# A minibinder against a Leptospira MqsA family antitoxin

A lone tryptophan near the target's N terminus offers its broad ring to the binder's first helix. The target is an MqsA family antitoxin from a type II toxin-antitoxin system of Leptospira, and the binder is a 77-residue miniprotein. All structures and binding changes here are computed predictions, not laboratory measurements.

Target sequence: MKEKVWKDCPSCGSRDSMQYKKKQKFTAKVHGSDETVNVTDLDGYFCSVCGEGIYTRQSQAKINEEVARVKAIIASKEVTVSEVIKVEELTGLLKTTRQNIHSMMKTGKLPYVIVSGEMKPYRATLTKARELVKKSKVRSLISH

Starting binder, the initial lead: QEDYTEEEMEALRKAFQAARKYIKKHGVDKKEFIVQLSGGLPKIYSDNPKYPLDKYFDPDMSEEEILELIEEEIENQ

The predicted pose of the binder on its target:
């Protein structure tokens, strides 16, 4: 009956080992700092044999948003206001809307800084966006 | 879209297998790598300075291609 998203462990290969669990925690250090991310009240599938886990889509989104926020706090300590850029540089480059840029920052696809309590793109945001464009072009050429 | 698609599950499975192969090949503690799906893309993250990794992978990549990129990314840090 519970043959849902995950049955066999995608890591260790154990069959029928994935167990749905609620109220789980995620803890990780942010790369290159001593700041940590702590997220609670998460649901996911966890292997009874090796312990490997996969969070539900909703729980993974909560983790991603918190990781992005902690990284933004770290970046805000080192970035000057002069490095903040206009969203138009990103919407033109990525061929997308302001709303999608905001969503990409919130979900961790683009880095951001916090200025007066608001998410703002900055020079590293533009660098990452350029990498995404290059990656898409290379993949497209290879696929043909 | 509330559940992972078959394509997302397969991409994630390949990322797990690539990470596991790296761990076995190099004697790394398996807890060093976090494999997840973020925005429809598999991602592998490690906060260990000996094996620093924070990289998204193309969902169409084979397990072997992902392993090669893991090795390159870590060697070039």

## Design 1: Q to E at position 1, L to I at position 37

The binder's terminal Q1 grazes target R57, and L37 in the first strand grazes target Q60 and N64. Computed binding is essentially unaltered, so the starting binder remains the current lead. E1 brushes target Q58, I37 keeps the same faint contacts, and binder D58 loses its salt bridge to target R139. Both mutated positions seem marginal to the interface.

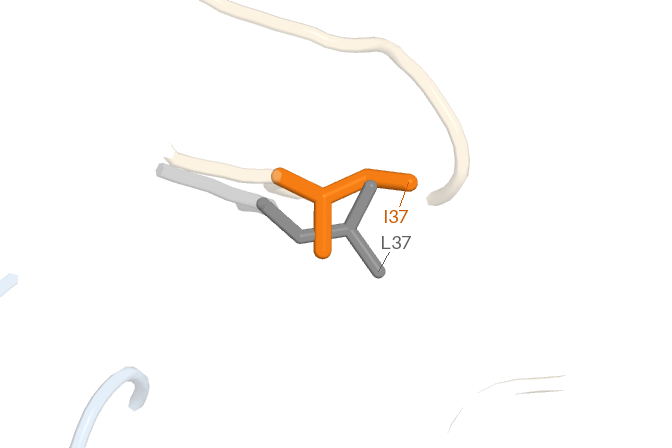
L to I at position 37, with the old side chain gray and the new one orange; target residues, blue in other close-ups, are too distant to appear. Each close-up shows one of several predicted models, with close polar atoms joined by dashes; the description keeps to bonds found in a majority of the models.

## Design 2: G to H at position 39

Binder G39, in the loop after the first strand, makes only glancing contact with target K109. Under this mutation, interaction with the target is predicted to be strongly favoured, and the design becomes the current lead.

H39 hydrogen-bonds to target N64 and the backbone of T107, and rests against T107, K109 and L141. Nearby, binder L41 gains packing with target V138 and L141. Histidine probably fills space that glycine leaves empty, its flat, polar ring linking separate parts of the target.

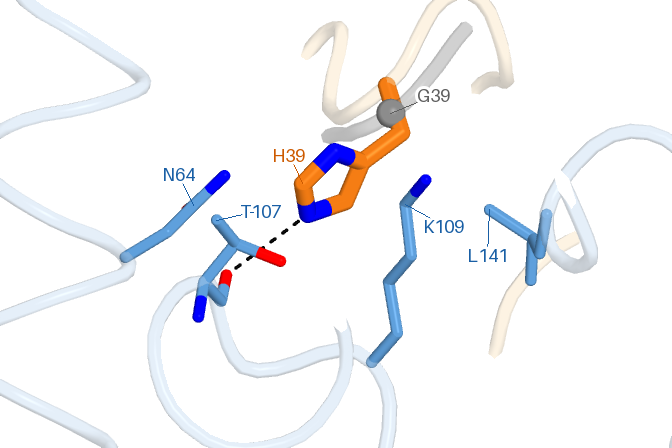
G to H at position 39, with target N64, T107, K109 and L141.

## Design 3: F to M at position 16

F16, in the binder's first helix, lies against target P10, S11, E52 and I54. The predicted consequence is preserved binding, and the current lead keeps F16. Methionine reaches the same residues, suggesting that a flexible hydrophobic chain can stand in for the ring.

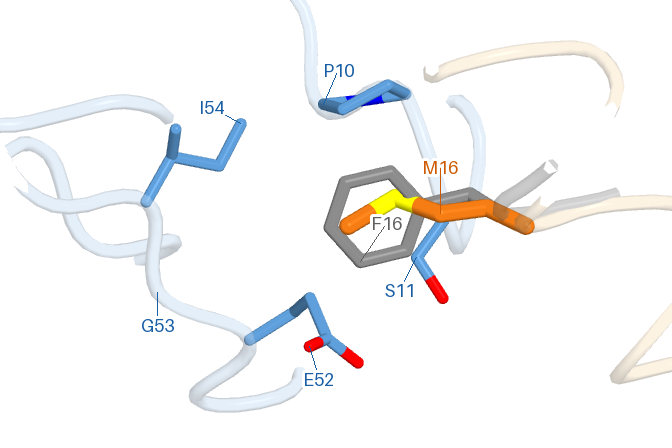
F to M at position 16, with target P10, S11, E52 and I54.

## Design 4: Q to R at position 36, D to V at position 60

Binder Q36, in the first strand, leans on target Q60, while loop residue D60 forms a salt bridge with target K137. Computed binding is weaker, and both mutations are dropped.

R36 still meets target Q60, but V60 has no lasting contact, and binder L41 loses target V138. The missing salt bridge or the added positive charge near a lysine-rich target could be responsible.

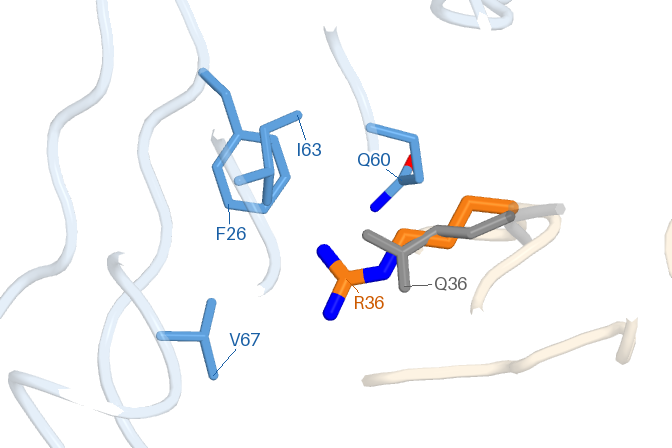
Q to R at position 36, with target F26, Q60, I63 and V67.

## Design 5: L to I at position 12, P to V at position 52

Binder L12, in the first helix, sits against target W6 and I54, and loop residue P52 skims target H31. With these mutations, interaction is predicted to be strongly disfavoured, so the current lead stands.

The binder docks differently, with I12 touching only target W6 and V52 making no steady contact. Losing proline's rigidity may unsettle the loop, but its effect cannot be separated from that of the helix mutation.

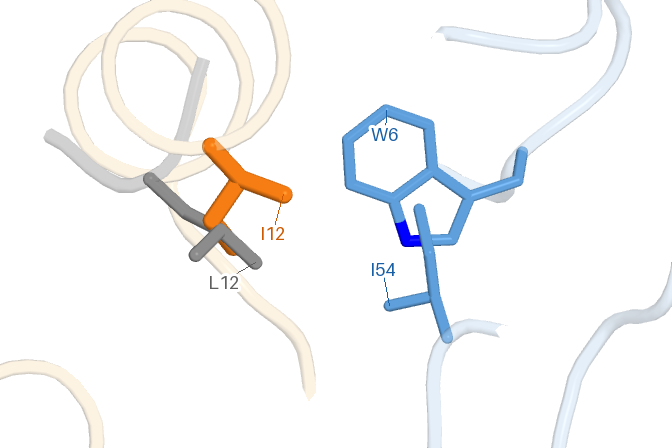
L to I at position 12, with target W6 and I54.

## Design 6: Q to N at position 36, S to L at position 38

In the binder's first strand, Q36 contacts target Q60 and S38 hydrogen-bonds to target N64. The predicted consequence is greatly weakened binding, and neither mutation is kept.

No reliable bound arrangement emerges, so the new contacts are unknown. Leucine is bulkier than serine and lacks its hydroxyl, while asparagine has less reach than glutamine; either change could spoil the fit.

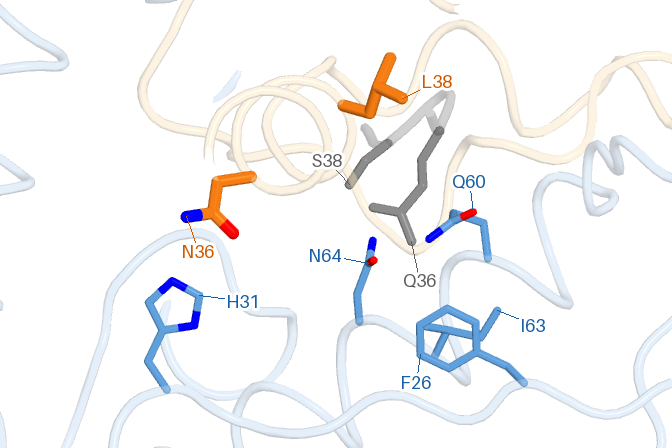
Q to N at position 36 and S to L at position 38, laid onto the current lead's pose, with target F26, H31, Q60, I63 and N64.

## Design 7: F to M at position 16, S to G at position 46

Binder F16 covers target P10, S11, E52 and I54, while S46 in the second strand just reaches target H31. The pair is computed to bind more weakly and is set aside.

The binder adopts another orientation, with M16 retaining only target P10 and I54. Since methionine alone is tolerated in design 3, suspicion falls on glycine, which may loosen the strand, or on the combination.

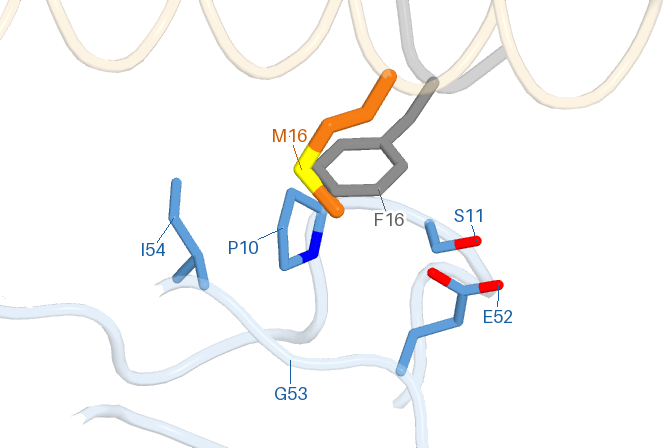
F to M at position 16, with target P10, S11, E52, G53 and I54.

## Design 8: M to Q at position 9, F to I at position 16

On the binder's first helix, M9 contacts target V5 and W6, and F16 spans target P10, S11, E52 and I54. Interaction is expected to be heavily disfavoured under this variant, and the current lead is unchanged.

Q9 keeps only target W6, and I16 only P10 and S11. A polar residue at one position and a shorter, branched one at the other plausibly thin the helix's hydrophobic face, though their shares are unknown.

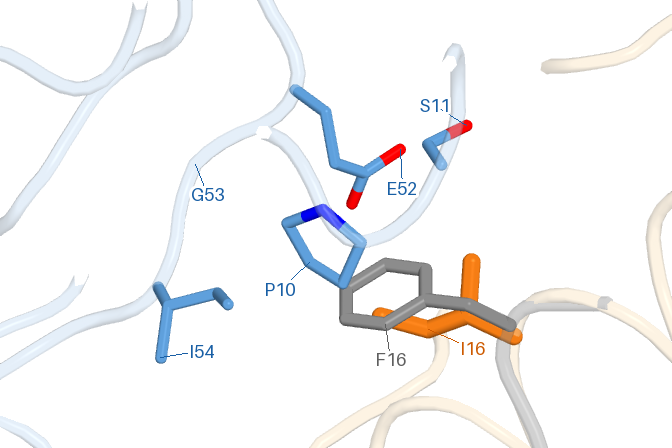
F to I at position 16, with target P10, S11, E52 and I54.

## Design 9: Y to H at position 4, L to I at position 12

Y4, in the binder's opening loop, hydrogen-bonds to the backbone of target Y55 and R57 and lies along T56 and R57. Binder L12 contacts target W6 and I54. The predicted consequence is strengthened binding, and this design becomes the current lead, carrying both mutations alongside H39.

H4 keeps the bond to target Y55 and adds one to W6, while I12 retains leucine's partners. Binder Y45 also regains a hydrogen bond to the backbone of target H31. The bond to tryptophan is a plausible source of the gain, but neither mutation is tested alone. Isoleucine can evidently fit here, which points to V52, or its pairing with I12, as the likely trouble in design 5.

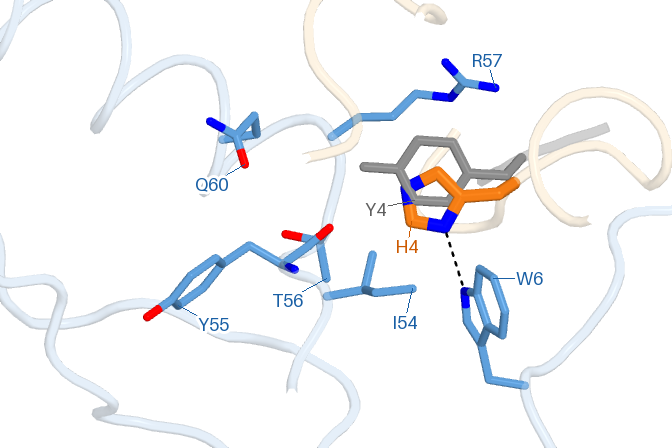
Y to H at position 4, with target W6, Y55, T56 and R57.

## Design 10: H to D at position 4

Binder H4 hydrogen-bonds to target W6 and the Y55 backbone. Computed binding is far weaker with aspartate, so H4 stays.

D4 finds no stable partner and the binder shifts, its R13 leaving target P10 and its I34 trading target F26 for E52. Aspartate is shorter, and its charged side chain cannot donate a hydrogen bond to a backbone carbonyl, which probably releases the loop.

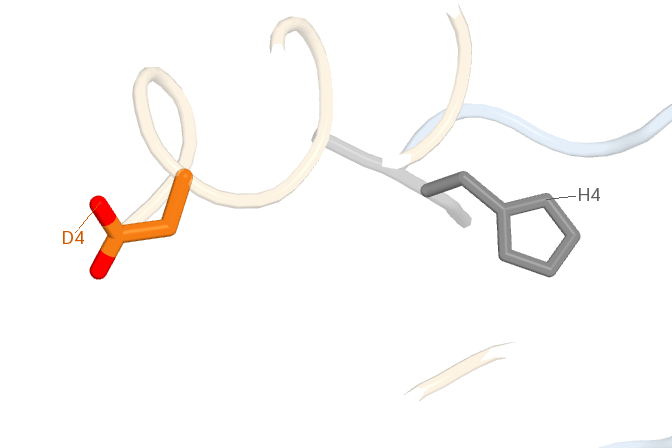
H to D at position 4, with the earlier binder laid onto the new pose and no target residue near enough to draw.

## Design 11: Y to E at position 56

Y56, in the binder's third strand, rests on target L141. Under this mutation, interaction is predicted to be largely unaffected, and the current lead is retained. E56 makes no steady contact, binder H39 and L41 both lose target L141, and L41 also loses V138. This hydrophobic patch therefore appears dispensable.

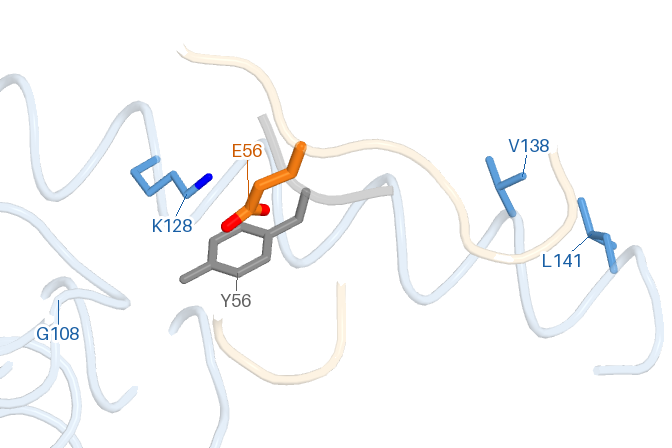
Y to E at position 56, with target G108, K128, V138 and L141.

## Design 12: R to E at position 20, F to Q at position 57

Binder R20, in the first helix, hydrogen-bonds to the side chain and backbone of target S11 and presses against C12. Binder F57, in a loop, grazes target V138. The modelled consequence is severely weakened binding, and the pair is discarded.

The binder shifts, leaving E20 scarcely touching target S11 and Q57 bonded to target R57. Binder H4, R13 and Q17 lose contacts with target W6, P10 and S11, respectively. Glutamate cannot replace arginine as a long hydrogen-bond donor, which may explain this, although removing F57 could also disturb the binder's fold.

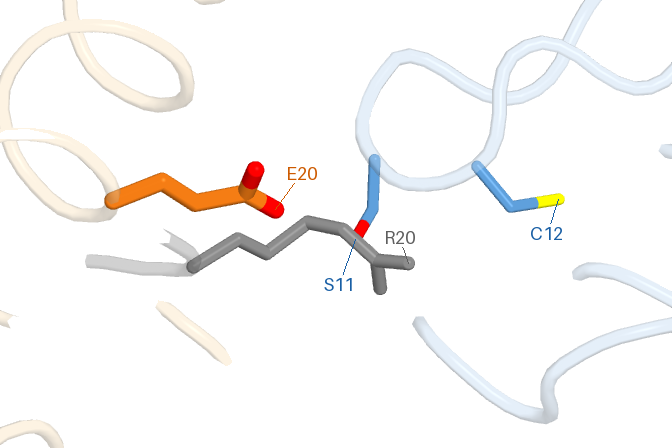
R to E at position 20, with target S11 and C12.

## Design 13: L to R at position 41

L41, in the binder's second strand, nestles against target V138 and L141. Computed binding is about the same, and the mutation is not adopted.

R41 gives up that packing and sits near the like charge of target K135. Binder H39 loses target N64 and L141, while binder D58 gains a salt bridge to target R139. The changes may offset each other, or each may matter little.

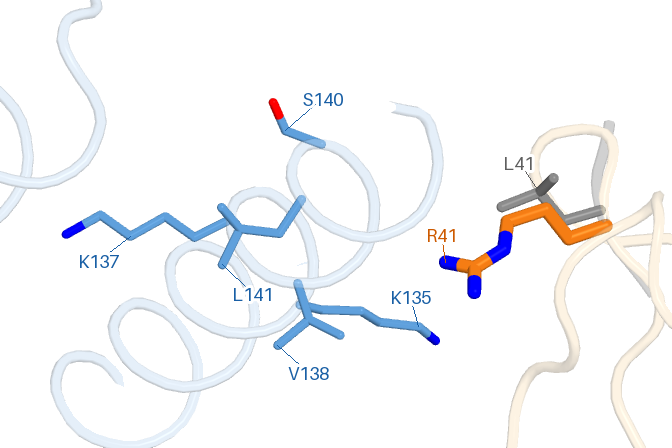
L to R at position 41, with target K135, V138 and L141.

## Design 14: E to D at position 6

E6, early in the binder's first helix, lies against target K4. Interaction is expected to be unaffected under this variant, so the current lead keeps E6. D6 forms a salt bridge with target K4, perhaps too exposed to water to add much.

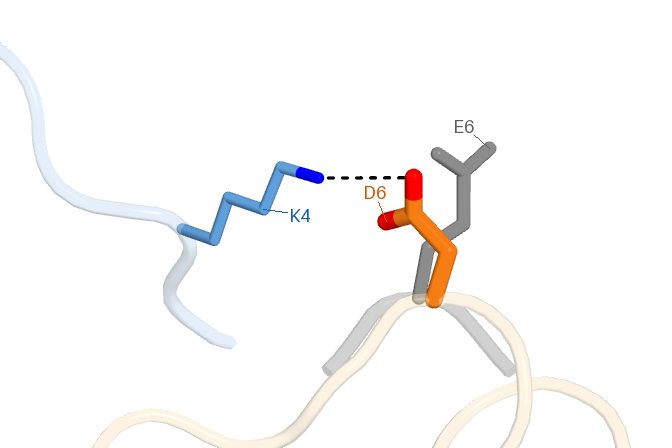
E to D at position 6, with target K4.

## Design 15: L to K at position 41

Binder L41, which contacts target V138 and L141, here becomes lysine. The predicted consequence is preserved binding, and leucine stays. K41 has no persistent partner, and binder H39 again loses target N64 and L141. As with arginine, neither the leucine's packing nor those histidine contacts seem essential.

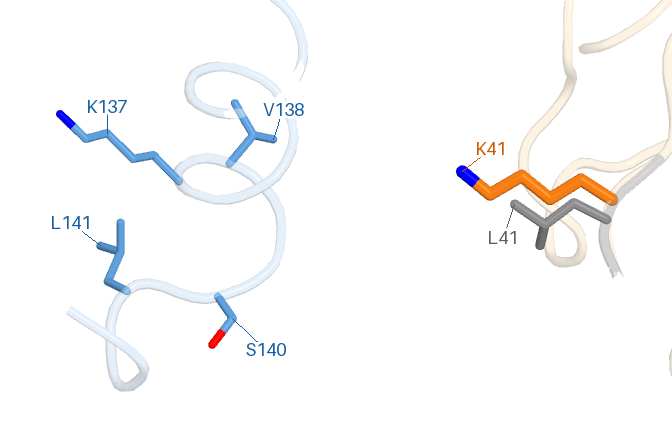
L to K at position 41, with target K137, V138, S140 and L141.

## Design 16: L to R at position 41, D to N at position 47

Binder L41 meets target V138 and L141. Binder D47, in a loop, touches target K29 and H31 and bonds to H31 through its own backbone. Computed binding is little altered, and the current lead stands.

R41 again lies near target K135, while N47 hydrogen-bonds to the backbone of target K29 and binder Y45 gains packing with target A28 and K29. Position 47 apparently does not need a negative charge.

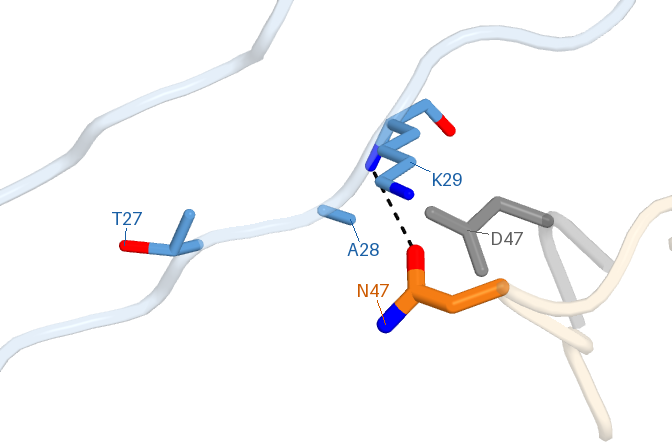
D to N at position 47, with the earlier binder laid onto the new pose, beside target T27, A28 and K29.

## The final design and what the target wants

The best overall is design 9, predicted to bind far better than the start, with a confidently modelled interface. It carries Y to H at position 4, L to I at position 12 and G to H at position 39.

Final binder: QEDHTEEEMEAIRKAFQAARKYIKKHGVDKKEFIVQLSHGLPKIYSDNPKYPLDKYFDPDMSEEEILELIEEEIENQ

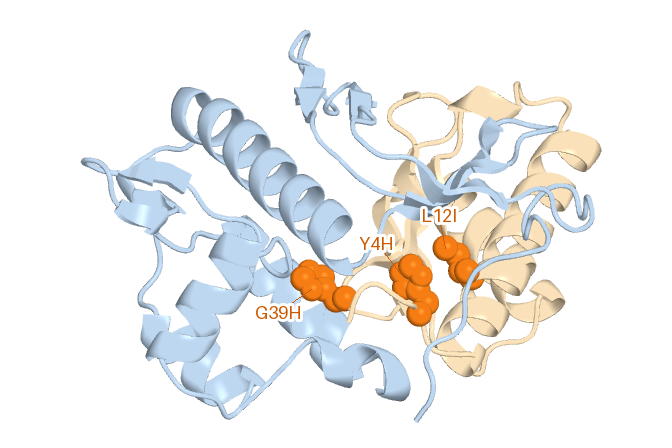
The whole final complex, with the target pale blue, the binder pale orange and side chains that differ from the start as orange spheres.

The predictions favour a histidine at binder position 39, reaching target T107 and K109, and another at position 4, bonding to target W6 and the Y55 backbone. Along the first helix, they favour a hydrophobic face of M9, I or L at 12, and F or M at 16, covering target W6, P10 and I54. The favoured designs also keep polar contacts from binder Q17 and R20 to target S11, and from binder Q36 and S38 to target Q60 and N64, although none is tested alone.

Binder positions 1, 6, 37, 41, 47 and 56 accept the substitutions tried without predicted gain. The clearest thing to avoid is aspartate at position 4. On evidence from paired mutations only, the predictions also discourage eroding the helix's hydrophobic face, reversing the charge at 20, replacing Q36, S38 or P52, putting glycine in the second strand, and removing the acid at 60.